# Nanobody design against a fish J domain-containing protein

The target is a J domain-containing protein from Actinopterygii, possibly just one domain of it: MVSEPLYKSKTGYYEILDVVPGATQAQIKTAYYKQSFIYHPDRNAGSDAATVRFSEINEAYTVLGNKALRRKYDRGCG

The starting nanobody, numbered sequentially like the target: EVQLQESGGGLVQAGGSLRLSCAASGRTSSIITMGWFRQAPGKEREFVAEILLSLDLIYYADSVKGRFTISRDNAKNTVYLQMNSLKPEDTAVYYCAALIETTIPRYYWGQGTQVTVSS

In silico complex, binder last:
């Protein structure tokens, strides 16, 4: 039984990574690196907004970068 | 893992130019970005310029746009910072920076090279 929390986001994970829902795992990885670079706290002088965004980006990739978790996410979204 | 070696710092008159180099070695296939940050006395380290290597996307801090140019030589795993129209406020230790592919991407830093702009 998988008891992981439902992935809650006010903005969907594909939107967070700026990538289409049909993206390949390679495209998702590339999008993750781009978003990580843009919002990295060390690049943004520790901005609270950038740090929150960076955290959201890492959460999105935890799910979308893993094929099994991505499948569960895609089913839960509908 | 990844080692970064800066060169090209020095003393230069205001209005002058200087070119910094940074060579990466070690596990260079793990590098996501390469770029430059700087730290002036009494201030926090600040972003200057960076290249996202996979897409050749380049970003500059507002304070250096139009004056500084970042470029790279993929064959040498090297990035350059051409600094033109230098001002005394550009005086700082300049650090080469590489964002490295880990579980959560992290910056690795060179030892830094001093740039001093005299009036």
């Amino acid at each position: 039984m998988v008891s992981e929390p439902l992935y809650k986001s006010k903005t969907g994970y594909y939107e967070i990574l700026d990538v289409v829902p049909g993206a390949t795992q390679a495209q998702i990885k590339t999008a993750y690196y781009k978003q990580s670079f843009i919002y990295h706290p060390d690049r943004n002088a520790g901005s609270d907004a950038a740090t929150v965004r960076f955290s959201e980006i890492n959460e999105a990739y935890t799910v979308l970068g893993n094929k099994a978790l991505r499948r569960k996410y895609d089913r839960g979204c509908g | 893992e990844v080692q970064l070696q800066e060169s090209g710092g020095g003393l230069v008159q205001a209005g002058g130019s200087l070119r910094l180099s940074c060579a990466a070695s070690g596990r260079t296939s793990s590098i996501i970005t390469m770029g430059w940050f700087r730290q002036a006395p009494g201030k926090e380290r600040e972003f200057v310029a960076e290249i996202l290597l996979s897409l050749d996307l380049i970003y500059y801090a507002d304070s250096v746009k139009g004056r500084f140019t970042i470029s790279r030589d993929n064959a040498k795993n090297t990035v350059y910072l051409q600094m033109n129209s230098l001002k005394p406020e550009d005086t700082a230790v300049y650090y080469c920076a590489a964002l490295i592919e880990t579980t959560i991407p992290r910056y690795y830093w060179g030892q830094g090279t001093q740039v001093t702009v005299s009036s």

Every structure and outcome here is predicted, and none rests on measurement.

## Candidate 1

Is the interaction with the target likely to be reinforced by T33L/Y59Q? No, it is likely much undermined. The binder's Thr33 (CDR1) and Tyr59 (CDR2) both rest against target Phe37, and the variant cannot be placed reliably. Leucine may crowd that ring, or glutamine may cover it poorly.

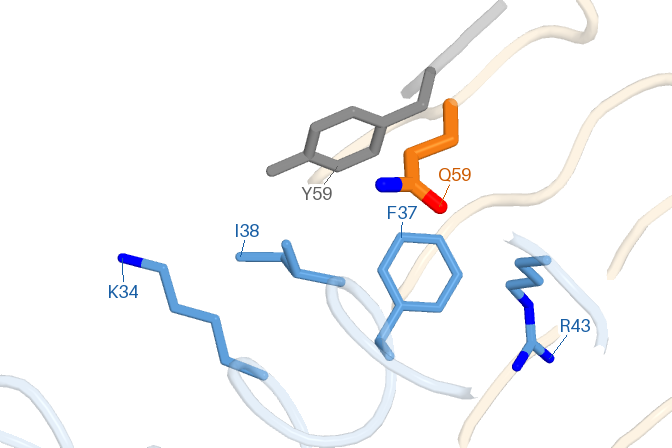
Y59Q near target Lys34, Phe37, Ile38 and Arg43, with the old side chain gray, the new one orange and the target blue. Throughout, dashed lines are the polar contacts of just the one model drawn; the description keeps to bonds found in a majority of the models.

## Candidate 2

Does S54E/L57P/P105H/Y107R outperform the template in predicted binding? No, it underperforms, and its placement is uncertain. In the template, Leu57 meets target Lys34, while CDR3's Pro105 and Tyr107 engage target His40. Proline could distort CDR2, and arginine brings positive charge near target Arg43, but no replacement is isolated.

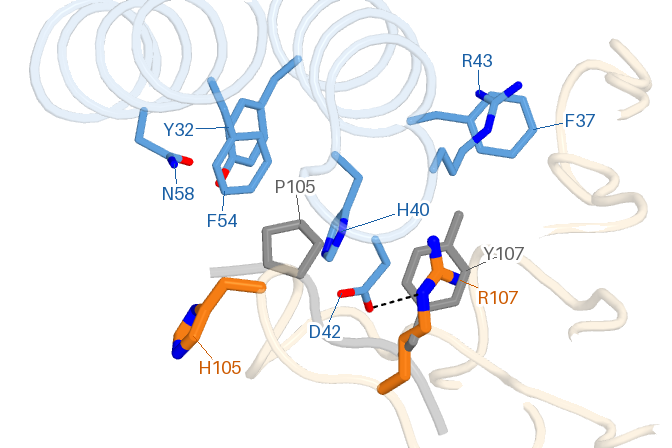
P105H and Y107R with target Tyr32, Phe37, His40, Asp42 and Arg43.

## Candidate 3

What's the verdict on L99Y? Unfavourable, with weaker predicted binding and no dependable pose. CDR3's Leu99 fits against target Phe37 and His40, where a longer, rigid ring probably lacks room.

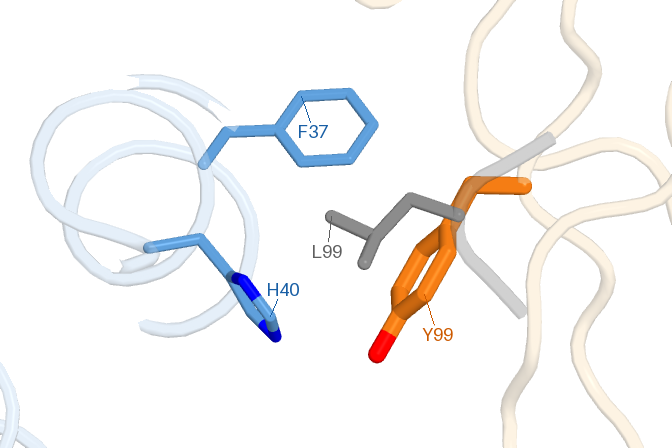
L99Y beside target Phe37 and His40.

## Candidate 4

Is I32V/S54D likely to reinforce the interaction? No, it likely undermines it, leaving the pose unresolved. Valine shortens the CDR1 side chain lying against target Tyr33, while aspartate puts a charge where CDR2's Ser54 grazes target Thr30. Either could be responsible.

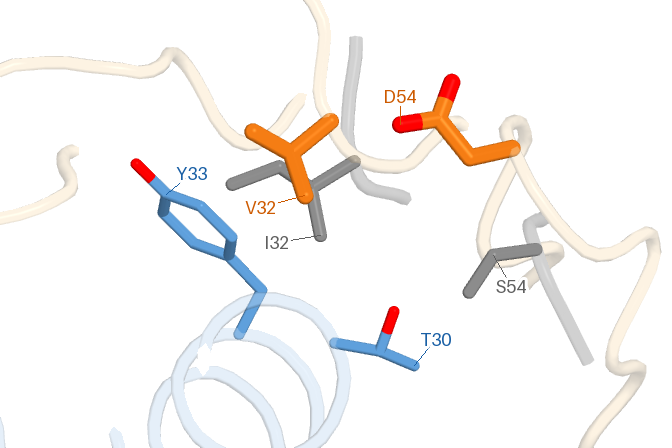
I32V and S54D with target Thr30 and Tyr33.

## Candidate 5

Is it correct that Y107H is predicted to outperform the template? Correct, and it becomes the new template. Histidine keeps tyrosine's contacts with target His40 and Asp42 and adds a hydrogen bond to Asp42. That bond may explain the gain, which comes even though the binder's Glu50 loses its salt bridge to target Arg43.

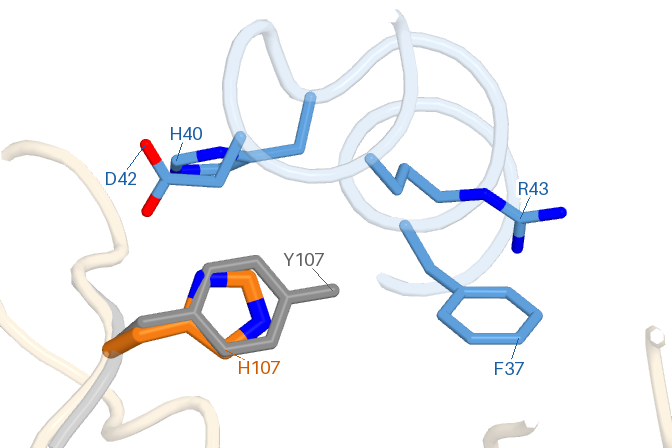
Y107H among target Phe37, His40, Asp42 and Arg43.

## Candidate 6

How does T33S/L53W/I100V/H107Y fare? Unfavourably: predicted binding weakens. The binder's Ser33 still reaches target Phe37, and its positions 53 and 100 make no lasting contact before or after. Tyr107 gives up the hydrogen bond to target Asp42. The binder's Glu50 regains its salt bridge, but its Glu101 loses one to target Lys29, so several causes are possible.

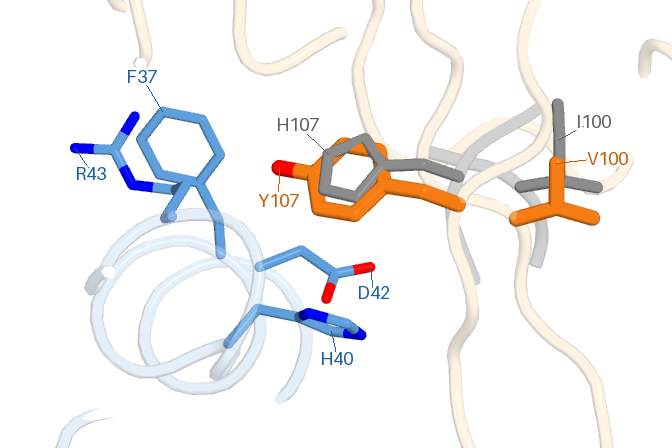
H107Y and I100V, shown with target Phe37, His40, Asp42 and Arg43.

## Candidate 7

Is the interaction likely to be reinforced by S54I? No, it is likely left about as is, and the template stays. Isoleucine reaches target Thr30, which serine does not steadily touch in this template, but the added contact seems to contribute little.

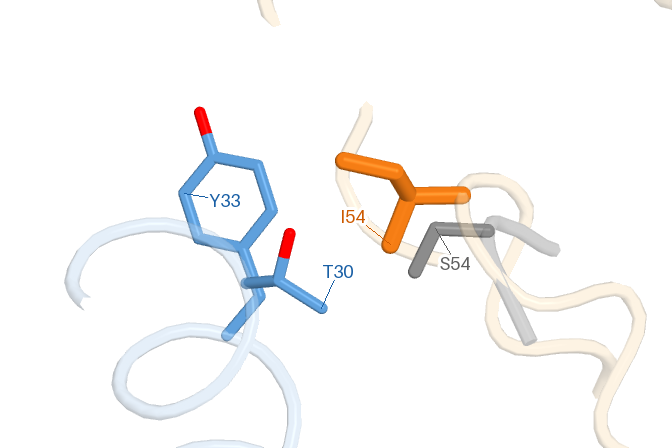
S54I near target Thr30 and Tyr33.

## Candidate 8

Is L53W/H107Y expected to outperform the template? No, it underperforms. The binder's position 53 remains out of steady contact, its Tyr107 lacks the hydrogen bond to target Asp42, and its Leu52 slips off target Phe37. The result fits a preference for His107 in this template, though tryptophan could also act indirectly.

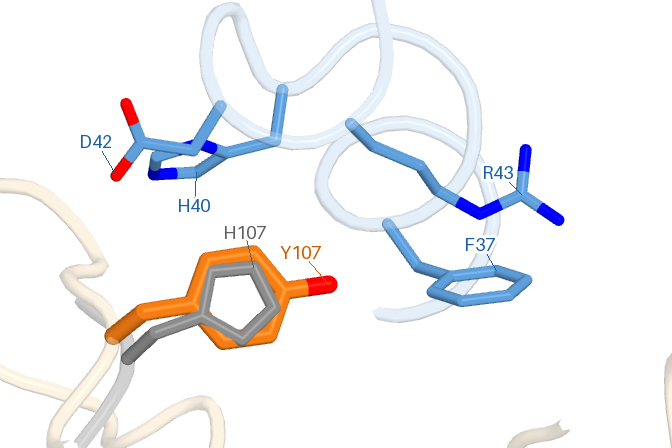
H107Y with target Phe37, His40, Asp42 and Arg43.

## Candidate 9

What's the verdict on E50V? Unfavourable, with weaker binding expected. Valine in CDR2 still touches target Phe37, but the pose shifts: framework Phe47 leaves target Arg43 for target Phe37 and Ile38. Glu50 forms no salt bridge in this template, so its value may lie in holding the binder's orientation through shape or charge.

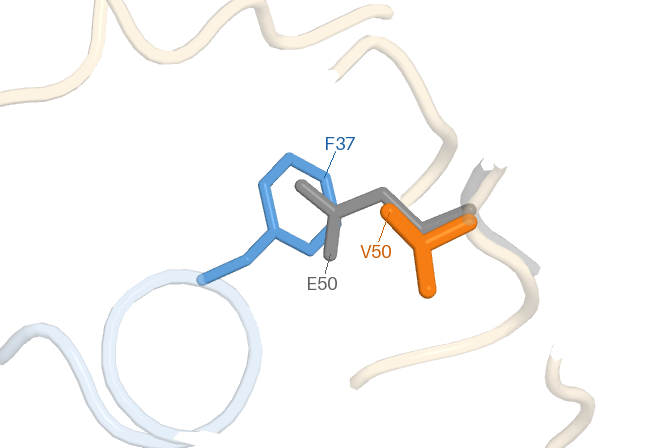
E50V beside target Phe37, with the old binder laid onto the new pose.

## Candidate 10

Is T33S/L57E/R106A/H107Y likely to reinforce the interaction? Yes, likely reinforced, and all four replacements enter the template. The binder's Glu57 turns a nonpolar contact with target Lys34 into a salt bridge. Its Tyr107 loses histidine's hydrogen bond but reaches target Arg43, its Glu50 pairs with Arg43 again, and framework Trp109 meets target Asp42.

The binder's Ser33 stays against target Phe37, and position 106 only skims target His40 as either residue. Better charge matching is a plausible cause, but no single replacement can take the credit.

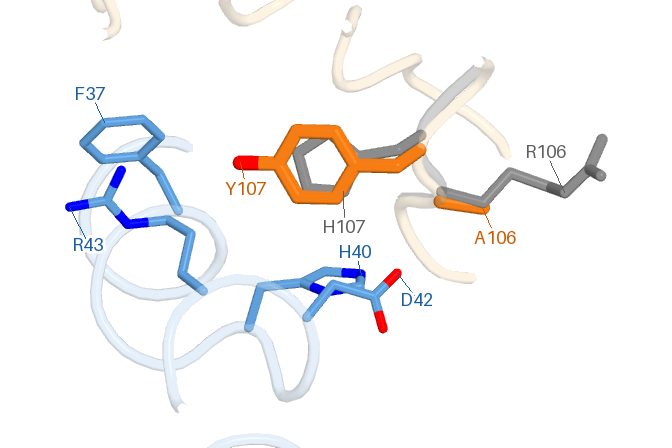
H107Y and R106A with target Phe37, His40, Asp42 and Arg43.

## Candidate 11

Does S54I/I100V outperform the template in predicted binding? It does, and both replacements carry forward. The binder's Ile54 lies against target Thr30 and Tyr33, extending nonpolar coverage of the helix, while Val100, like the isoleucine it replaces, makes no steady contact. S54I alone is neutral in candidate 7, so the gain may depend on the changed template or on Val100.

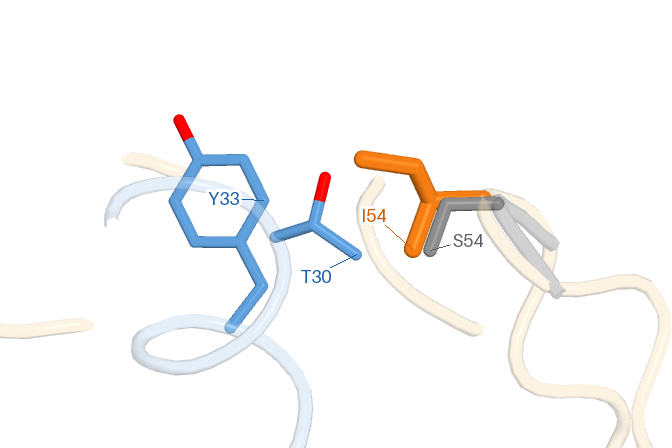
S54I beside target Thr30 and Tyr33.

## Candidate 12

What's the verdict on I32T/S33Y/E57P/L99I? Very unfavourable: predicted binding falls sharply, and no trustworthy pose emerges. Proline removes the charge that pairs with target Lys34, and threonine offers target Tyr33 less nonpolar surface. The binder's Tyr33 and Ile99 may also fit poorly around target Phe37.

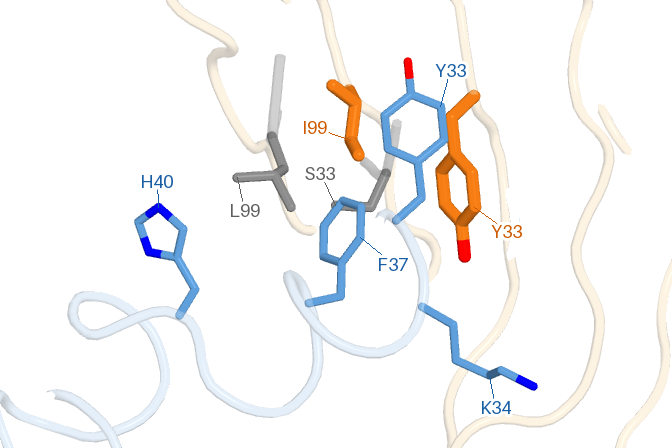
L99I and S33Y with target Tyr33, Lys34, Phe37 and His40.

## Candidate 13

Is the interaction likely to be reinforced by I32F/S33G/L55N/Y107F? No, it is likely severely undermined, with no settled placement. The replacements add bulk beside target Tyr33, remove a side chain at target Phe37, make the contact with target Thr30 and Lys34 polar, and delete a hydroxyl near target Asp42 and Arg43. Their effects cannot be separated.

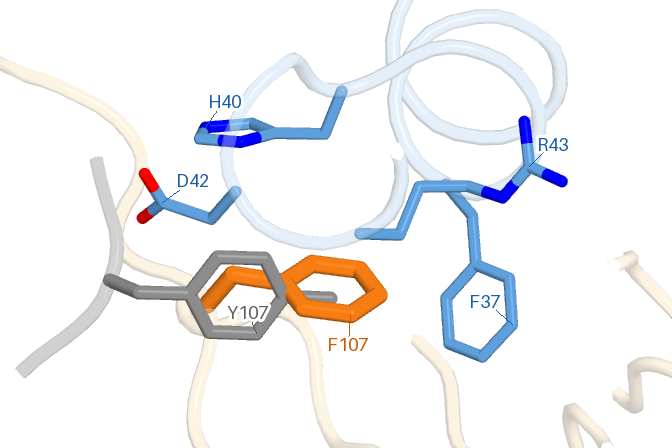
Y107F near target Phe37, His40, Asp42 and Arg43.

## Candidate 14

Is it correct that S33R/L52R/I54V/L99A is predicted to outperform the template? Incorrect; it underperforms badly and cannot be positioned with confidence. The binder's Ser33, Leu52 and Leu99 surround target Phe37, and its Ile54 covers target Thr30 and Tyr33. The arginines probably suit neither the ring nor nearby target Lys34, while valine and alanine offer less packing surface.

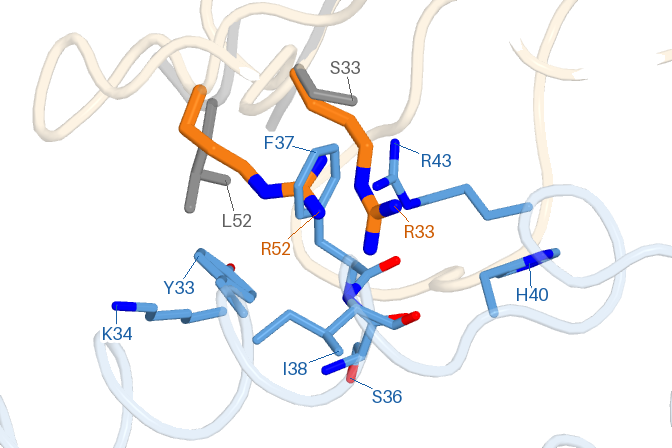
L52R and S33R near target Tyr33, Lys34, Phe37 and Arg43, with the variant laid onto the earlier design's pose.

## Candidate 15

How does I54T/E57K/Y59W/I104V fare? Very unfavourably, with much weaker predicted binding and an uncertain pose. The binder's Lys57 would face target Lys34 with a like charge, one plausible cause. The other replacements add polarity at target Thr30, enlarge the ring at target Phe37, and shorten CDR3's contact with target Phe54 and Asn58.

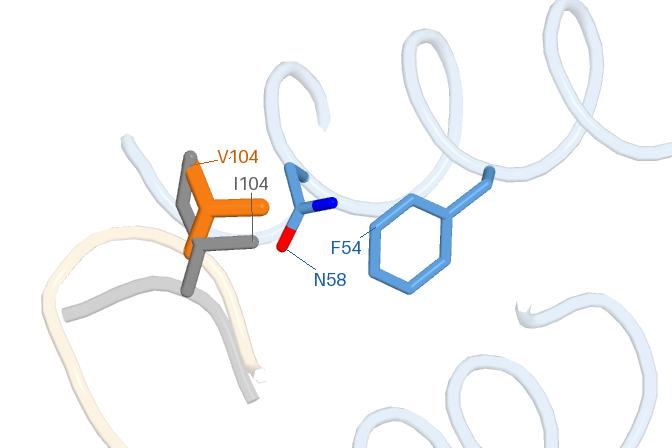
I104V beside target Phe54 and Asn58.

## Candidate 16

Is L52M/L99A/T103R/P105G likely to reinforce the interaction? No, it likely undermines it greatly, and no clear pose is found. Both replaced leucines touch target Phe37, while the binder's Thr103 only brushes target Tyr32. Glycine removes the proline ring that meets target Tyr32 and Ser36, and may also loosen CDR3.

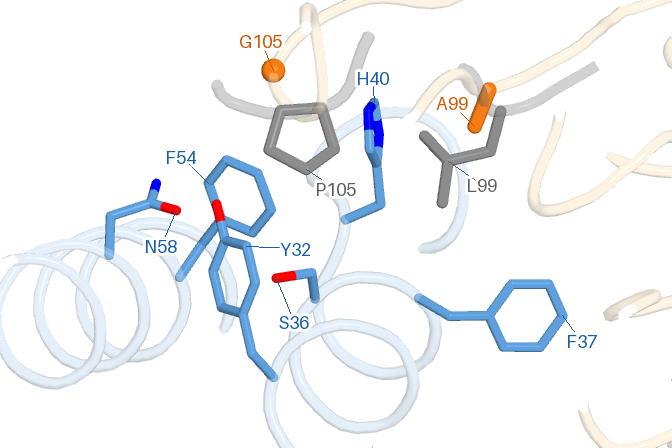
P105G and L99A with target Tyr32, Ser36, Phe37 and His40.

## Candidate 17

Is Y59H/Y107L expected to outperform the template? No, it falls far short, and the pose shifts. The binder's position 59 moves from target Phe37 to Lys34. Its Leu107 touches target Phe37 and His40 but misses Asp42 and Arg43, and its Glu50 loses the salt bridge. One or both tyrosines probably help hold the binder's orientation.

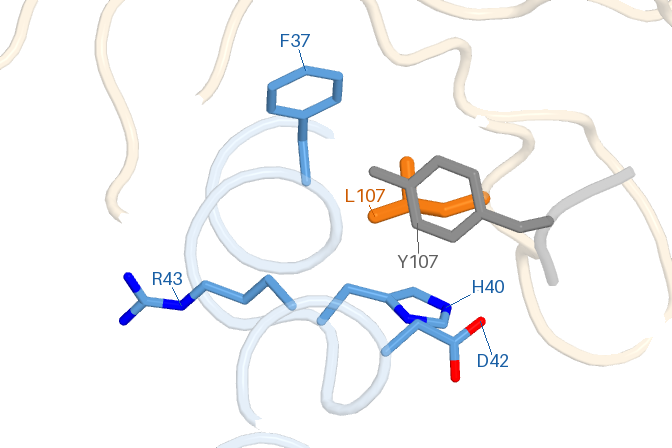
Y107L among target Phe37, His40, Asp42 and Arg43.

## Candidate 18

What's the verdict on P105T? Unfavourable, with weaker predicted binding. Threonine keeps the backbone hydrogen bond to target His40 but trades target Tyr32 and Ser36 for Phe54. The binder's neighbouring Ile104 leaves Phe54 for target Tyr33, Ser36 and His40. Proline's ring thus appears to set the loop's shape as well as supplying contact.

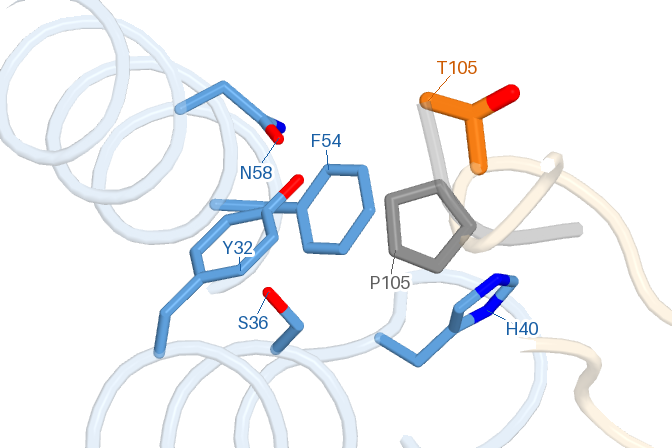
P105T with target Tyr32, Ser36, His40, Phe54 and Asn58.

## The resulting design

Candidate 11 is the best overall, differing from the start by T33S/S54I/L57E/I100V/R106A. It is predicted to bind far better than the start, with moderate confidence in the modelled interface.

Its sequence is: EVQLQESGGGLVQAGGSLRLSCAASGRTSSIISMGWFRQAPGKEREFVAEILLILDEIYYADSVKGRFTISRDNAKNTVYLQMNSLKPEDTAVYYCAALVETTIPAYYWGQGTQVTVSS

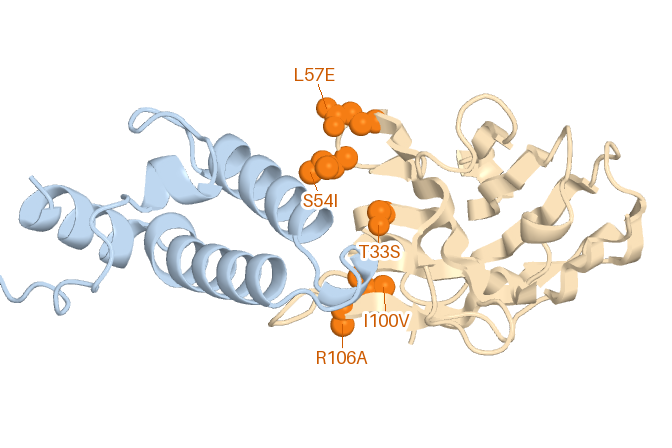
The whole final complex, with the target pale blue, the binder pale orange and side chains that differ from the start as orange spheres.

## What this target wants

The predictions favour a close fit around target Phe37, supplied by a small residue at binder position 33, leucines at 52 and 99, and Tyr59. Along the same helix, the binder's nonpolar Ile32, Ile54 and Leu55 together cover target Thr30, Tyr33 and Lys34.

Acidic side chains suit the surrounding positive charges: binder Glu50, Glu57 and Glu101 pair with target Arg43, Lys34 and Lys29, respectively. In CDR3, the best design keeps Ile104 against target Phe54 and Asn58, and a rigid Pro105 against target Tyr32 and Ser36. Binder position 107 seems to want a polar ring near target His40 and Asp42, either histidine or tyrosine depending on the template.

Single replacements argue against tyrosine at binder position 99, valine at 50 and threonine at 105. Combined ones suggest, less firmly, avoiding bulk at 33, proline at 57, and positive charge facing target Lys34 or Arg43.